# Fitting a minibinder to a ParB partition protein

The surface in question combines a loop, short strands and a neighboring helix, with hydrophobic side chains among polar and charged ones. It belongs to a ParB/RepB/Spo0J family partition protein from Myxococcota, and the binder is a helical miniprotein of 79 residues.

Target sequence: MKLELHQLDEKYADLRVHDATREQRLAASIAEHGQQTPVVVTAGAGERFILLDGHVRVRVLRALGRDDVDAVLLELPEAEALVVSHRLDNTRTRSALEEGWMLRVLVDEHGLRQSDLAAKLDRSESWVSRRLGLVRMLPASVQEAVQKGRVAAQAAQKWLLPLSRDNREQCVRLVENLGRRGASVRELGRLYRGWR

Starting binder: MSEEQERRLRRQAFIIMIKVLAAYYPPEGREEFYREVREVRRELRRARERGDLAEFDRRMEERFEEYERLLRRLRRRRR

The two are predicted to dock like this:
């Protein structure tokens, strides 16, 4: 089906880490060949549709001045549709933090139990609880830096998670001092060791 | 949008449909659908190499209609 970009609710856009390199490659492909793969949506409020997969494509189409997008509609309740869309997308490996963001939405906004999520995702309850714990432990500002691509998710888990346990305020300030430049995994490891 | 672009989008929509069908099954039942996705991708690659996508598209459309009917039936049962 064809949808106007104005009809899309992009409420789940921030559940993946921003990848500028991938976005640039996709922009070149769409400019040359047009849209190659439909985006995935479910029904939203009124005449709107909730975007479940294809947020980078929509951003690229919008930047190219397009007004519409081809979509596939999942006729599922919003929470179930989000879980299904997670299983559809195998084009990028998800970090534990990205998985935790989706799980937090499903628990906090949709009221799903951790045992139900484990079953729906074919994962252990431990797997679910560890990812929710990660999201709960890391400061929101650190998670924002990861989402915007300023700090690698792996580095946040390896260096900033232990630091936040020892001194949350220092962890936040460390990330604030990185600013927009961010830091490599190795650079964060060096800073963490110096802090100790 | 060109007819060629529309056909490309239709083929990807078909692959997505198969994956959506898989989500209606318990984990042990999903491998059949994932095997079907791999088969479809292989058949599409071979059809491109031969330069004859018309036969692929014709067979795909028959399967697409079948899968749409199956999906509607499965959605009713899940409710």
């Amino acid at each position: 089906m064809k949808l106007e970009l104005h009809q899309l609710d992009e409420k789940y856009a921030d559940l993946r880490v921003h990848d500028a390199t991938r976005e640039q490659r996709l922009a070149a492909s769409i400019a040359e060949h047009g849209q190659q793969t439909p985006v995935v949506v479910t029904a939203g409020a009124g005449e709107r549709f909730i975007l479940l997969d294809g947020h980078v494509r929509v951003r690229v189409l919008r930047a190219l001045g397009r007004d519409d997008v081809d979509a596939v509609l999942l006729e599922l309740p919003e929470a179930e549709a989000l879980v299904v869309s997670h299983r559809l997308d195998n084009t990028r490996t998800r970090s534990a933090l990205e998985e935790g963001w989706m799980l937090r939405v499903l628990v906090d906004e949709h009221g799903l139990r951790q045992s139900d999520l484990a079953a729906k995702l074919d994962r252990s309850e431990s797997w679910v609880s560890r990812r929710l714990g990660l999201v709960r432990m890391l400061p929101a500002s650190v998670q924002e830096a990861v989402q915007k691509g300023r700090v690698a998710a792996q580095a946040a888990q390896k260096w900033l998670l232990p630091l936040s346990r020892d001194n949350r305020e220092q962890c936040v300030r460390l990330v604030e001092n990185l600013g927009r430049r961010g830091a490599s995994v190795r650079e964060l490891g060096r800073l963490y060791r110096g802090w100790r | 949008m060109s007819e060629e672009q529309e056909r490309r989008l239709r083929r990807q929509a078909f692959i997505i449909m198969i994956k959506v069908l898989a989500a209606y099954y318990p984990p042990e039942g999903r491998e059949e659908f994932y095997r079907e996705v791999r088969e479809v991708r292989r058949e599409l690659r071979r059809a491109r190499e031969r330069g004859d996508l018309a036969e692929f598209d014709r067979r795909m459309e028959e399967r697409f209609e079948e899968y749409e009917r199956l999906l509607r039936r499965l959605r009713r049962r899940r409710r």

Nothing here is measured: the structures are predicted, and each outcome comes from comparing how a model scores their interfaces. Every substitution is made in the incumbent, the best binder so far, and judged against it.

## Variant 1

The starting binder has no reliable pose, so its contacts are unknown. What comes of leucine in place of Ile16 and asparagine in place of Arg78?

The variant is inferior by the score. Its pose is also uncertain, so contacts offer no explanation.

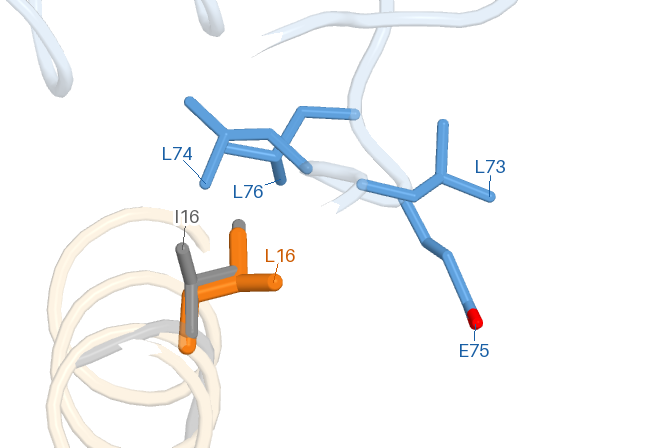
Leucine in place of Ile16 near target Leu73 to Leu76, with the old binder laid onto the new pose (old side chain gray, new orange, target blue). Here and below, any dashes link polar atoms that lie close in one sampled model; a bond that most other predictions lack is treated as absent in the text.

## Variant 2

How does the starting binder fare with leucine in place of both Gln5 and Arg8, in its first helix?

It is less likely to bind, by the model. The added hydrophobic surface yields no dependable pose.

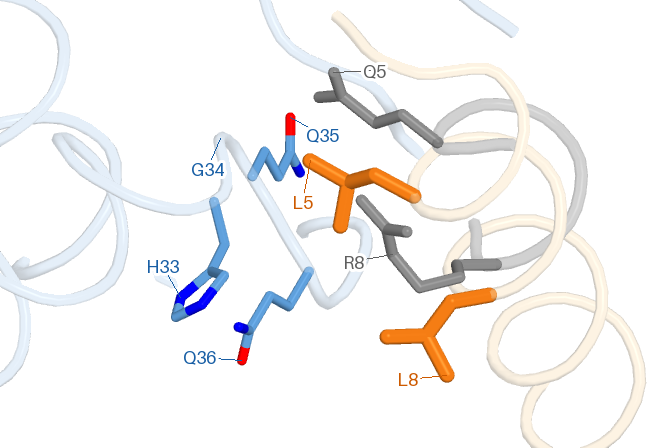
Leucines in place of Gln5 and Arg8, near target His33 to Gln36.

## Variant 3

What about arginine in place of Gln5 and valine in place of Ala23, in that same helix?

This pair is expected to reduce affinity. The binder's placement remains unresolved, and so does the cause.

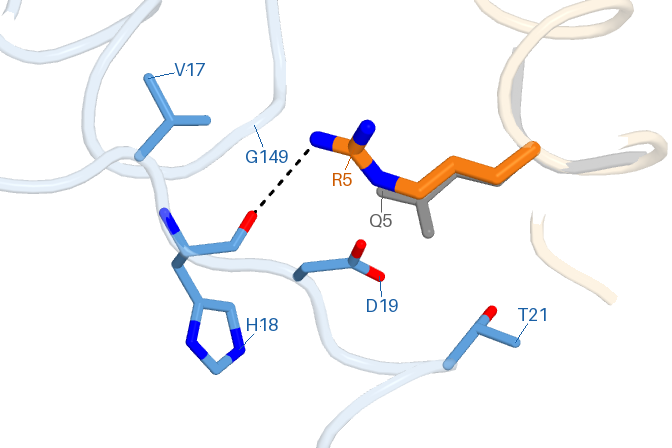
Arginine in place of Gln5 near target Val17, His18 and Asp19, with the old binder laid onto the new pose.

## Variant 4

Arg75, in the binder's third helix, has no established contacts. What does glycine in place of Arg75 do?

It is expected to enhance affinity greatly, and the variant becomes the incumbent. A credible pose emerges, with Gly75 just grazing target Leu76 and Pro77. Perhaps the long, charged arginine kept the helix from approaching this loop.

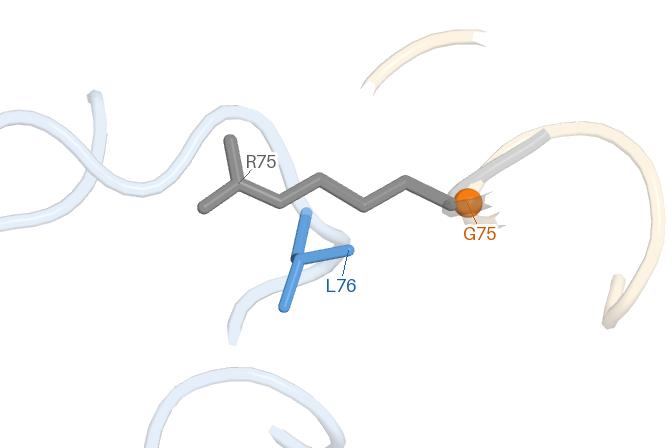
Glycine in place of Arg75 near target Leu76, with the old binder laid onto the new pose.

## Variant 5

Binder Arg72 lies against target Glu75 and forms a salt bridge with it. What follows from glutamine in place of Arg72?

The variant is far less likely to bind, by the model, and loses its defined pose. Neutral glutamine cannot form the salt bridge, which probably helps anchor the third helix.

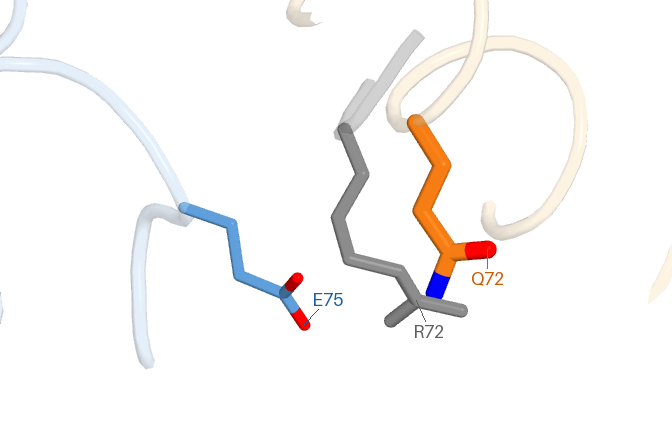
Glutamine in place of Arg72, beside target Glu75.

## Variant 6

Binder Ala23 meets target Arg87 through packing and a backbone hydrogen bond, while binder Pro27 rests on target Asp122. How do isoleucine in place of Ala23 and histidine in place of Pro27 fare?

Superior by the score, this variant is the new incumbent. Ile23 spans target Val84, Arg87 and Leu88, while His27 makes no steady contact. Binder Lys19 gains packing on target Leu88 and binder Gln5 a hydrogen bond to the backbone of target Gln35, though binder Arg30 loses its salt bridge to target Asp122. Fuller hydrophobic coverage is a plausible reason, but neither substitution is tested alone.

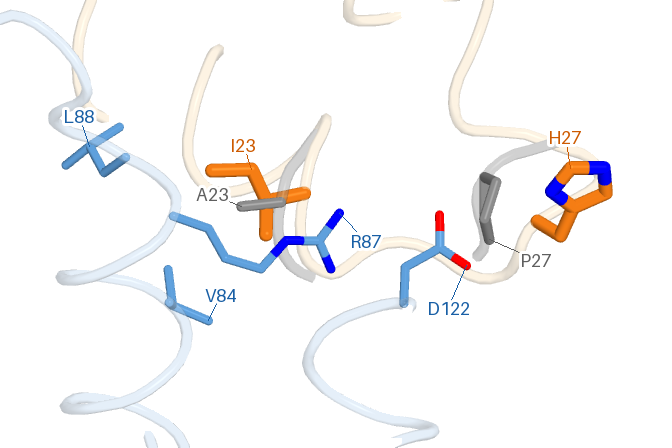
Isoleucine in place of Ala23 and histidine in place of Pro27, with target Val84, Arg87, Leu88 and Asp122.

## Variant 7

Binder Gln12 packs against target Pro38, and binder Glu43 has no steady partner. What happens with asparagine in place of Gln12 and leucine in place of Glu43?

A large reduction in affinity is expected. Asn12 leaves Pro38, hydrogen-bonding to the backbone of target Gln36 and touching target Thr37; Leu43 finds no partner. The pose shifts, and the binder loses packing on target Leu76, Glu80 and Val84, which may account for the decline.

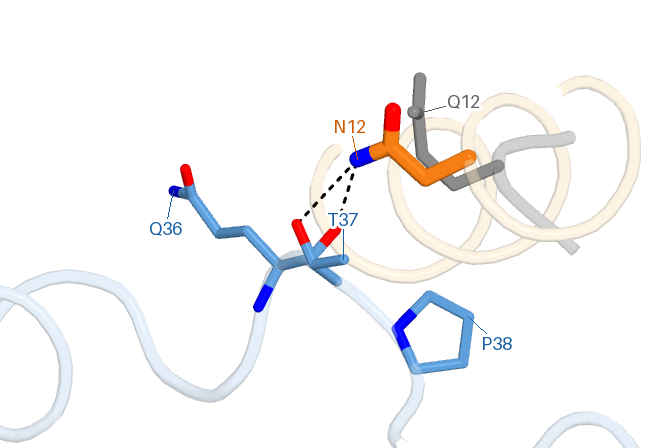
Asparagine in place of Gln12, with target Gln36, Thr37 and Pro38.

## Variant 8

Binder Lys19 leans on target Leu88. What is the effect of proline in place of Lys19?

By the model, binding becomes much less likely, and no reliable pose remains. Proline lacks lysine's reach and cannot donate a backbone hydrogen bond, so it probably distorts the first helix.

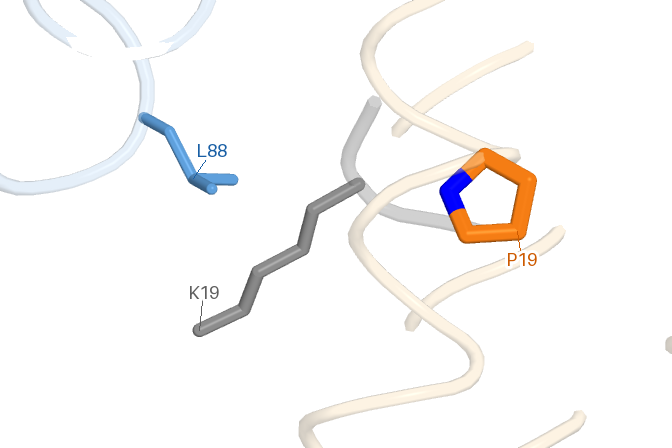
Proline in place of Lys19 near target Leu88, with the variant laid onto the earlier pose.

## Variant 9

Binder Met17 brushes target Val72 and Leu73. Binder Tyr24 packs on target Leu76 and Glu80 and hydrogen-bonds to the latter. What of arginine in place of Met17 with phenylalanine in place of Tyr24?

The result is far inferior by the score. Arg17 stays marginal, while Phe24 keeps its packing and adds target Val84 but has no hydroxyl for Glu80. Binder contacts appear elsewhere, yet packing is lost at binder Val20, Leu71 and Arg72. The missing hydrogen bond may matter, though the arginine could also be responsible.

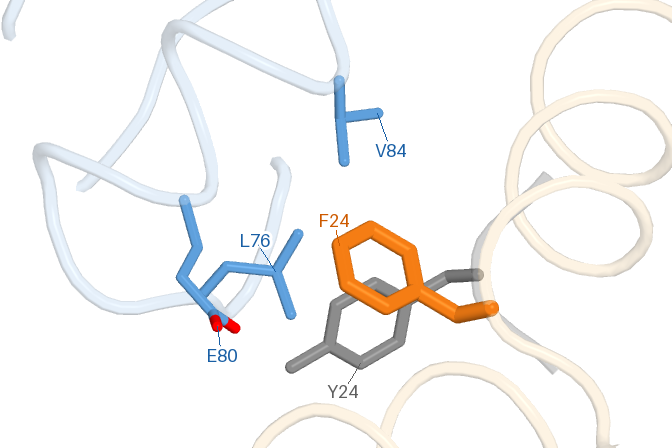
Phenylalanine in place of Tyr24, with target Leu76, Glu80 and Val84.

## Variant 10

Binder Leu71 sits against target Leu76. How does threonine in place of Leu71 compare?

It is expected to reduce affinity sharply. Thr71 only skims target Glu75 and Leu76, suggesting that a short, polar side chain cannot replace the leucine-to-leucine packing.

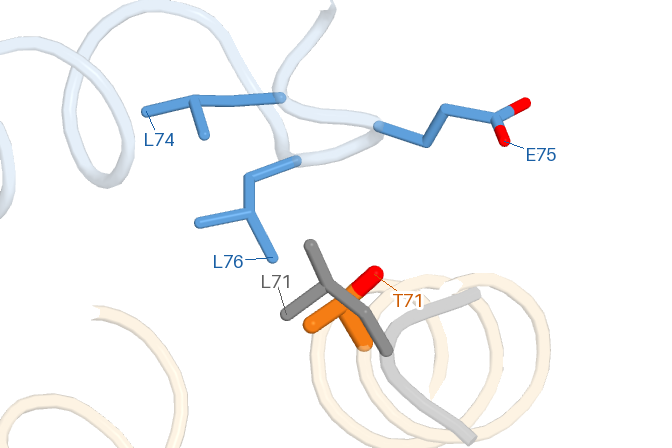
Threonine in place of Leu71, with target Leu74, Glu75 and Leu76.

## Variant 11

Binder Val20 nestles among target Leu74, Val84 and Leu88, while binder Met17 grazes target Val72 and Leu73. What results from arginine in place of Met17 and isoleucine in place of Val20?

The model finds this variant much less likely to bind. Arg17 packs on target Val72 and hydrogen-bonds to the Leu73 backbone, but Ile20 loses target Val84. Binder Tyr24 and Leu71 lose packing, and binder Arg72 its salt bridge. Either larger residue may be nudging the helices away.

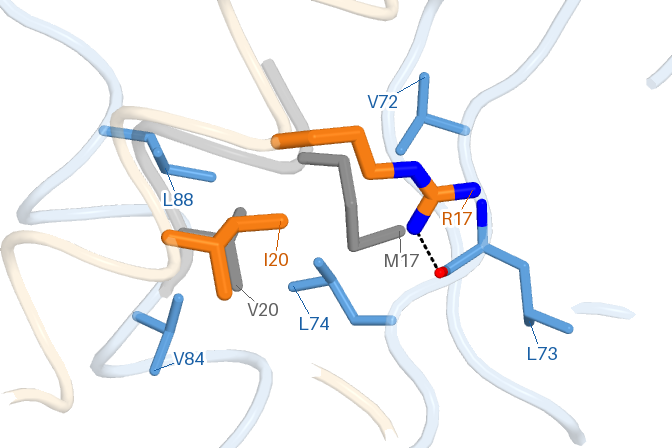
Isoleucine in place of Val20 and arginine in place of Met17, with target Val72, Leu73, Leu74, Val84 and Leu88.

## Variant 12

Binder Glu68 lightly touches target Glu75. What if alanine in place of Glu68 accompanies isoleucine in place of Val20, in that hydrophobic cluster?

Affinity is expected to fall. Ala68 has no steady contact and Ile20 keeps valine's partners, but binder Tyr24 and Leu71 again lose packing on target Glu80 and Leu76, respectively. The recurrence hints that isoleucine is too bulky here, without proving it.

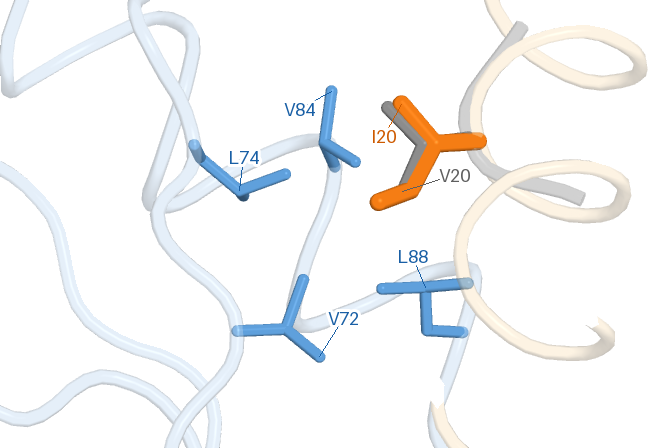
Isoleucine in place of Val20, with target Val72, Leu74, Val84 and Leu88.

## Variant 13

Binder Leu71 contacts target Leu76, whereas binder Arg77 has no steady partner. How do glutamate in place of Leu71 and aspartate in place of Arg77 perform?

They make the design far inferior by the score, with no trustworthy pose. A charge against Leu76 is a likely cause, consistent with threonine's result, although Asp77 may contribute.

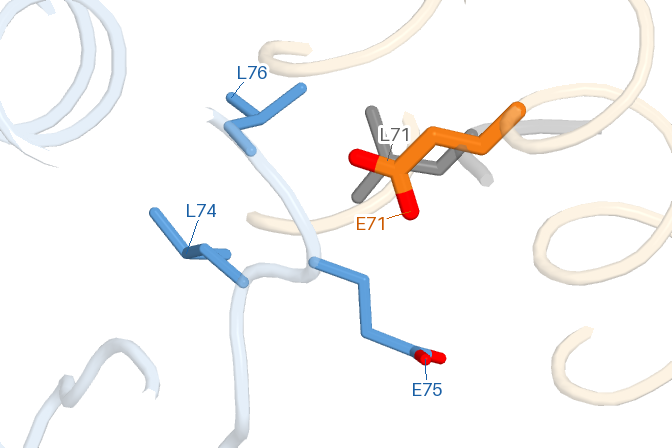
Glutamate in place of Leu71 near target Leu74, Glu75 and Leu76, with the variant laid onto the earlier pose.

## Variant 14

Neither Leu70 nor Arg77 of the binder steadily touches the target. What comes of valine in place of Leu70 and glutamine in place of Arg77?

The variant is more likely to bind, by the model, and takes over as incumbent. Neither new residue makes a steady contact, so the interface does not explain the gain.

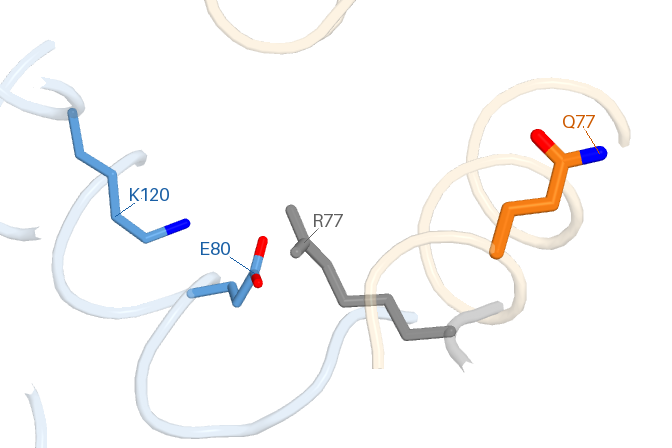
Glutamine in place of Arg77, with target Glu80 and Lys120.

## Variant 15

Binder Gln12 still rests on target Pro38. What does asparagine in place of Gln12 do alone?

It is expected to reduce affinity greatly. Asn12 trades Pro38 for a hydrogen bond to the backbone of target Gln36. Binder Arg8 gains packing on Gln36, while binder Arg78 nears the like-charged target Lys120. Glutamine's extra methylene seems necessary to reach the proline.

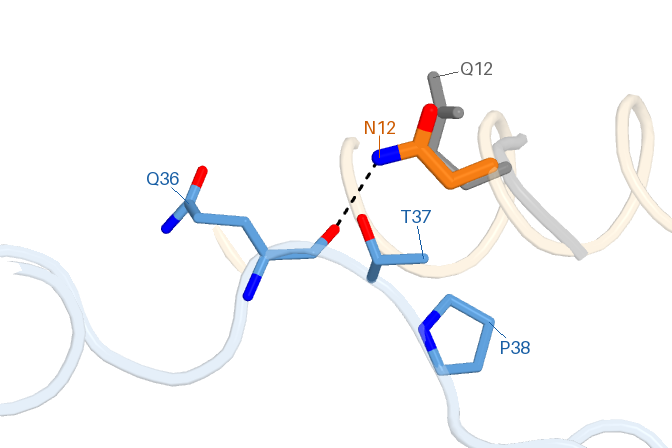
Asparagine in place of Gln12, beside target Gln36, Thr37 and Pro38.

## Variant 16

Binder Arg78 grazes target Glu80. What happens when tyrosine in place of Arg78 joins asparagine in place of Gln12, the neighbor of target Pro38?

This design is far inferior by the score. Tyr78 packs on Glu80, but Asn12 again exchanges Pro38 for the target's Gln36 backbone, a loss the tyrosine apparently cannot offset.

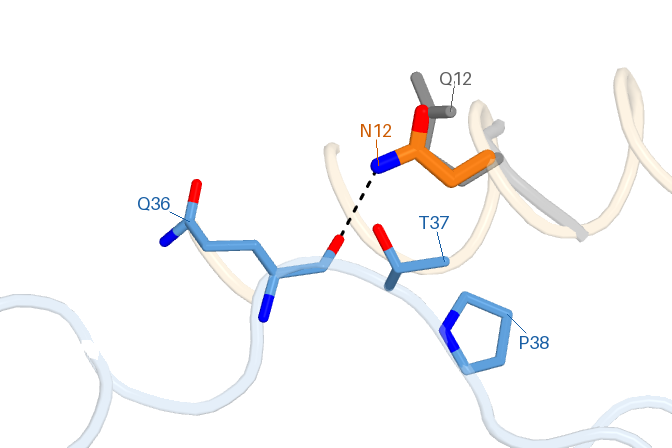
Asparagine in place of Gln12, near target Gln36 to Pro38.

## Variant 17

Binder Leu53 has no steady target contact. How does tyrosine in place of Leu53 combine with asparagine in place of Gln12?

Binding is less likely, by the model. Tyr53 finds no partner, while Asn12 hydrogen-bonds to target Thr37 and the Gln36 backbone. Binder Gln5 and Arg8 add contacts along that loop, but binder Ile23 loses target Val84 and Leu88. The polar gains seem not to repay the lost packing, including that on Pro38.

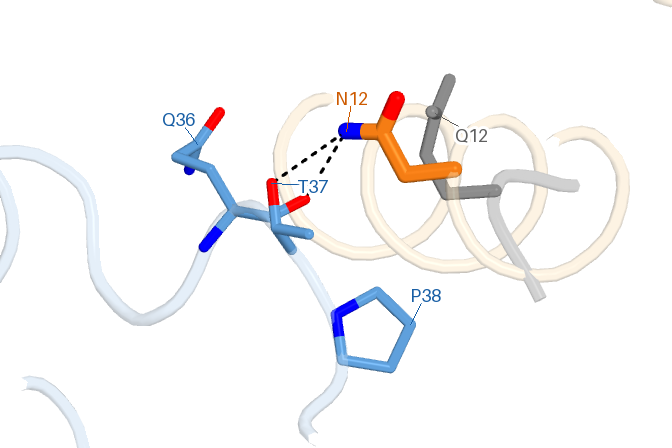
Asparagine in place of Gln12, alongside target Gln36, Thr37 and Pro38.

## What this target wants

The best design is variant 14, far superior to the start by the score and with a confidently predicted interface. It carries Gly75, Ile23, His27, Val70 and Gln77.

Final binder: MSEEQERRLRRQAFIIMIKVLAIYYPHEGREEFYREVREVRRELRRARERGDLAEFDRRMEERFEEYERVLRRLGRQRR

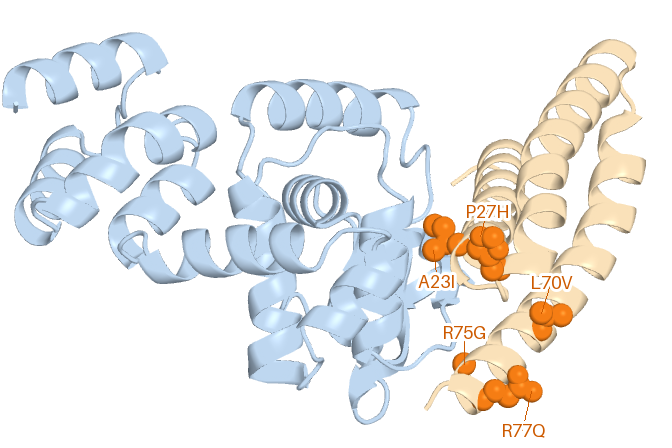
The final complex, with the target pale blue, the binder pale orange and side chains that differ from the start as orange spheres.

The predictions favor a first helix that lays hydrophobic side chains across the target. Binder Leu9, Ala13 and Ile16 cover the region around target Pro38 and Val72, with Gln12 long enough to reach the proline. Binder Lys19, Val20 and Ile23 cover the patch formed by target Leu74, Val84 and Leu88, and binder Tyr24 offers both a ring and a hydroxyl to target Glu80.

On the binder's third helix, they favor a leucine-like residue at 71 against target Leu76, a positive charge at 72 for target Glu75, and tiny glycine at 75.

They disfavor proline at binder position 19, asparagine at 12, a polar residue at 71 and a neutral one at 72. Arginine at 17, isoleucine at 20 and phenylalanine at 24 are also suspect, though each is tested only in a pair. New hydrogen bonds at the edge appear to be a poor trade for established packing.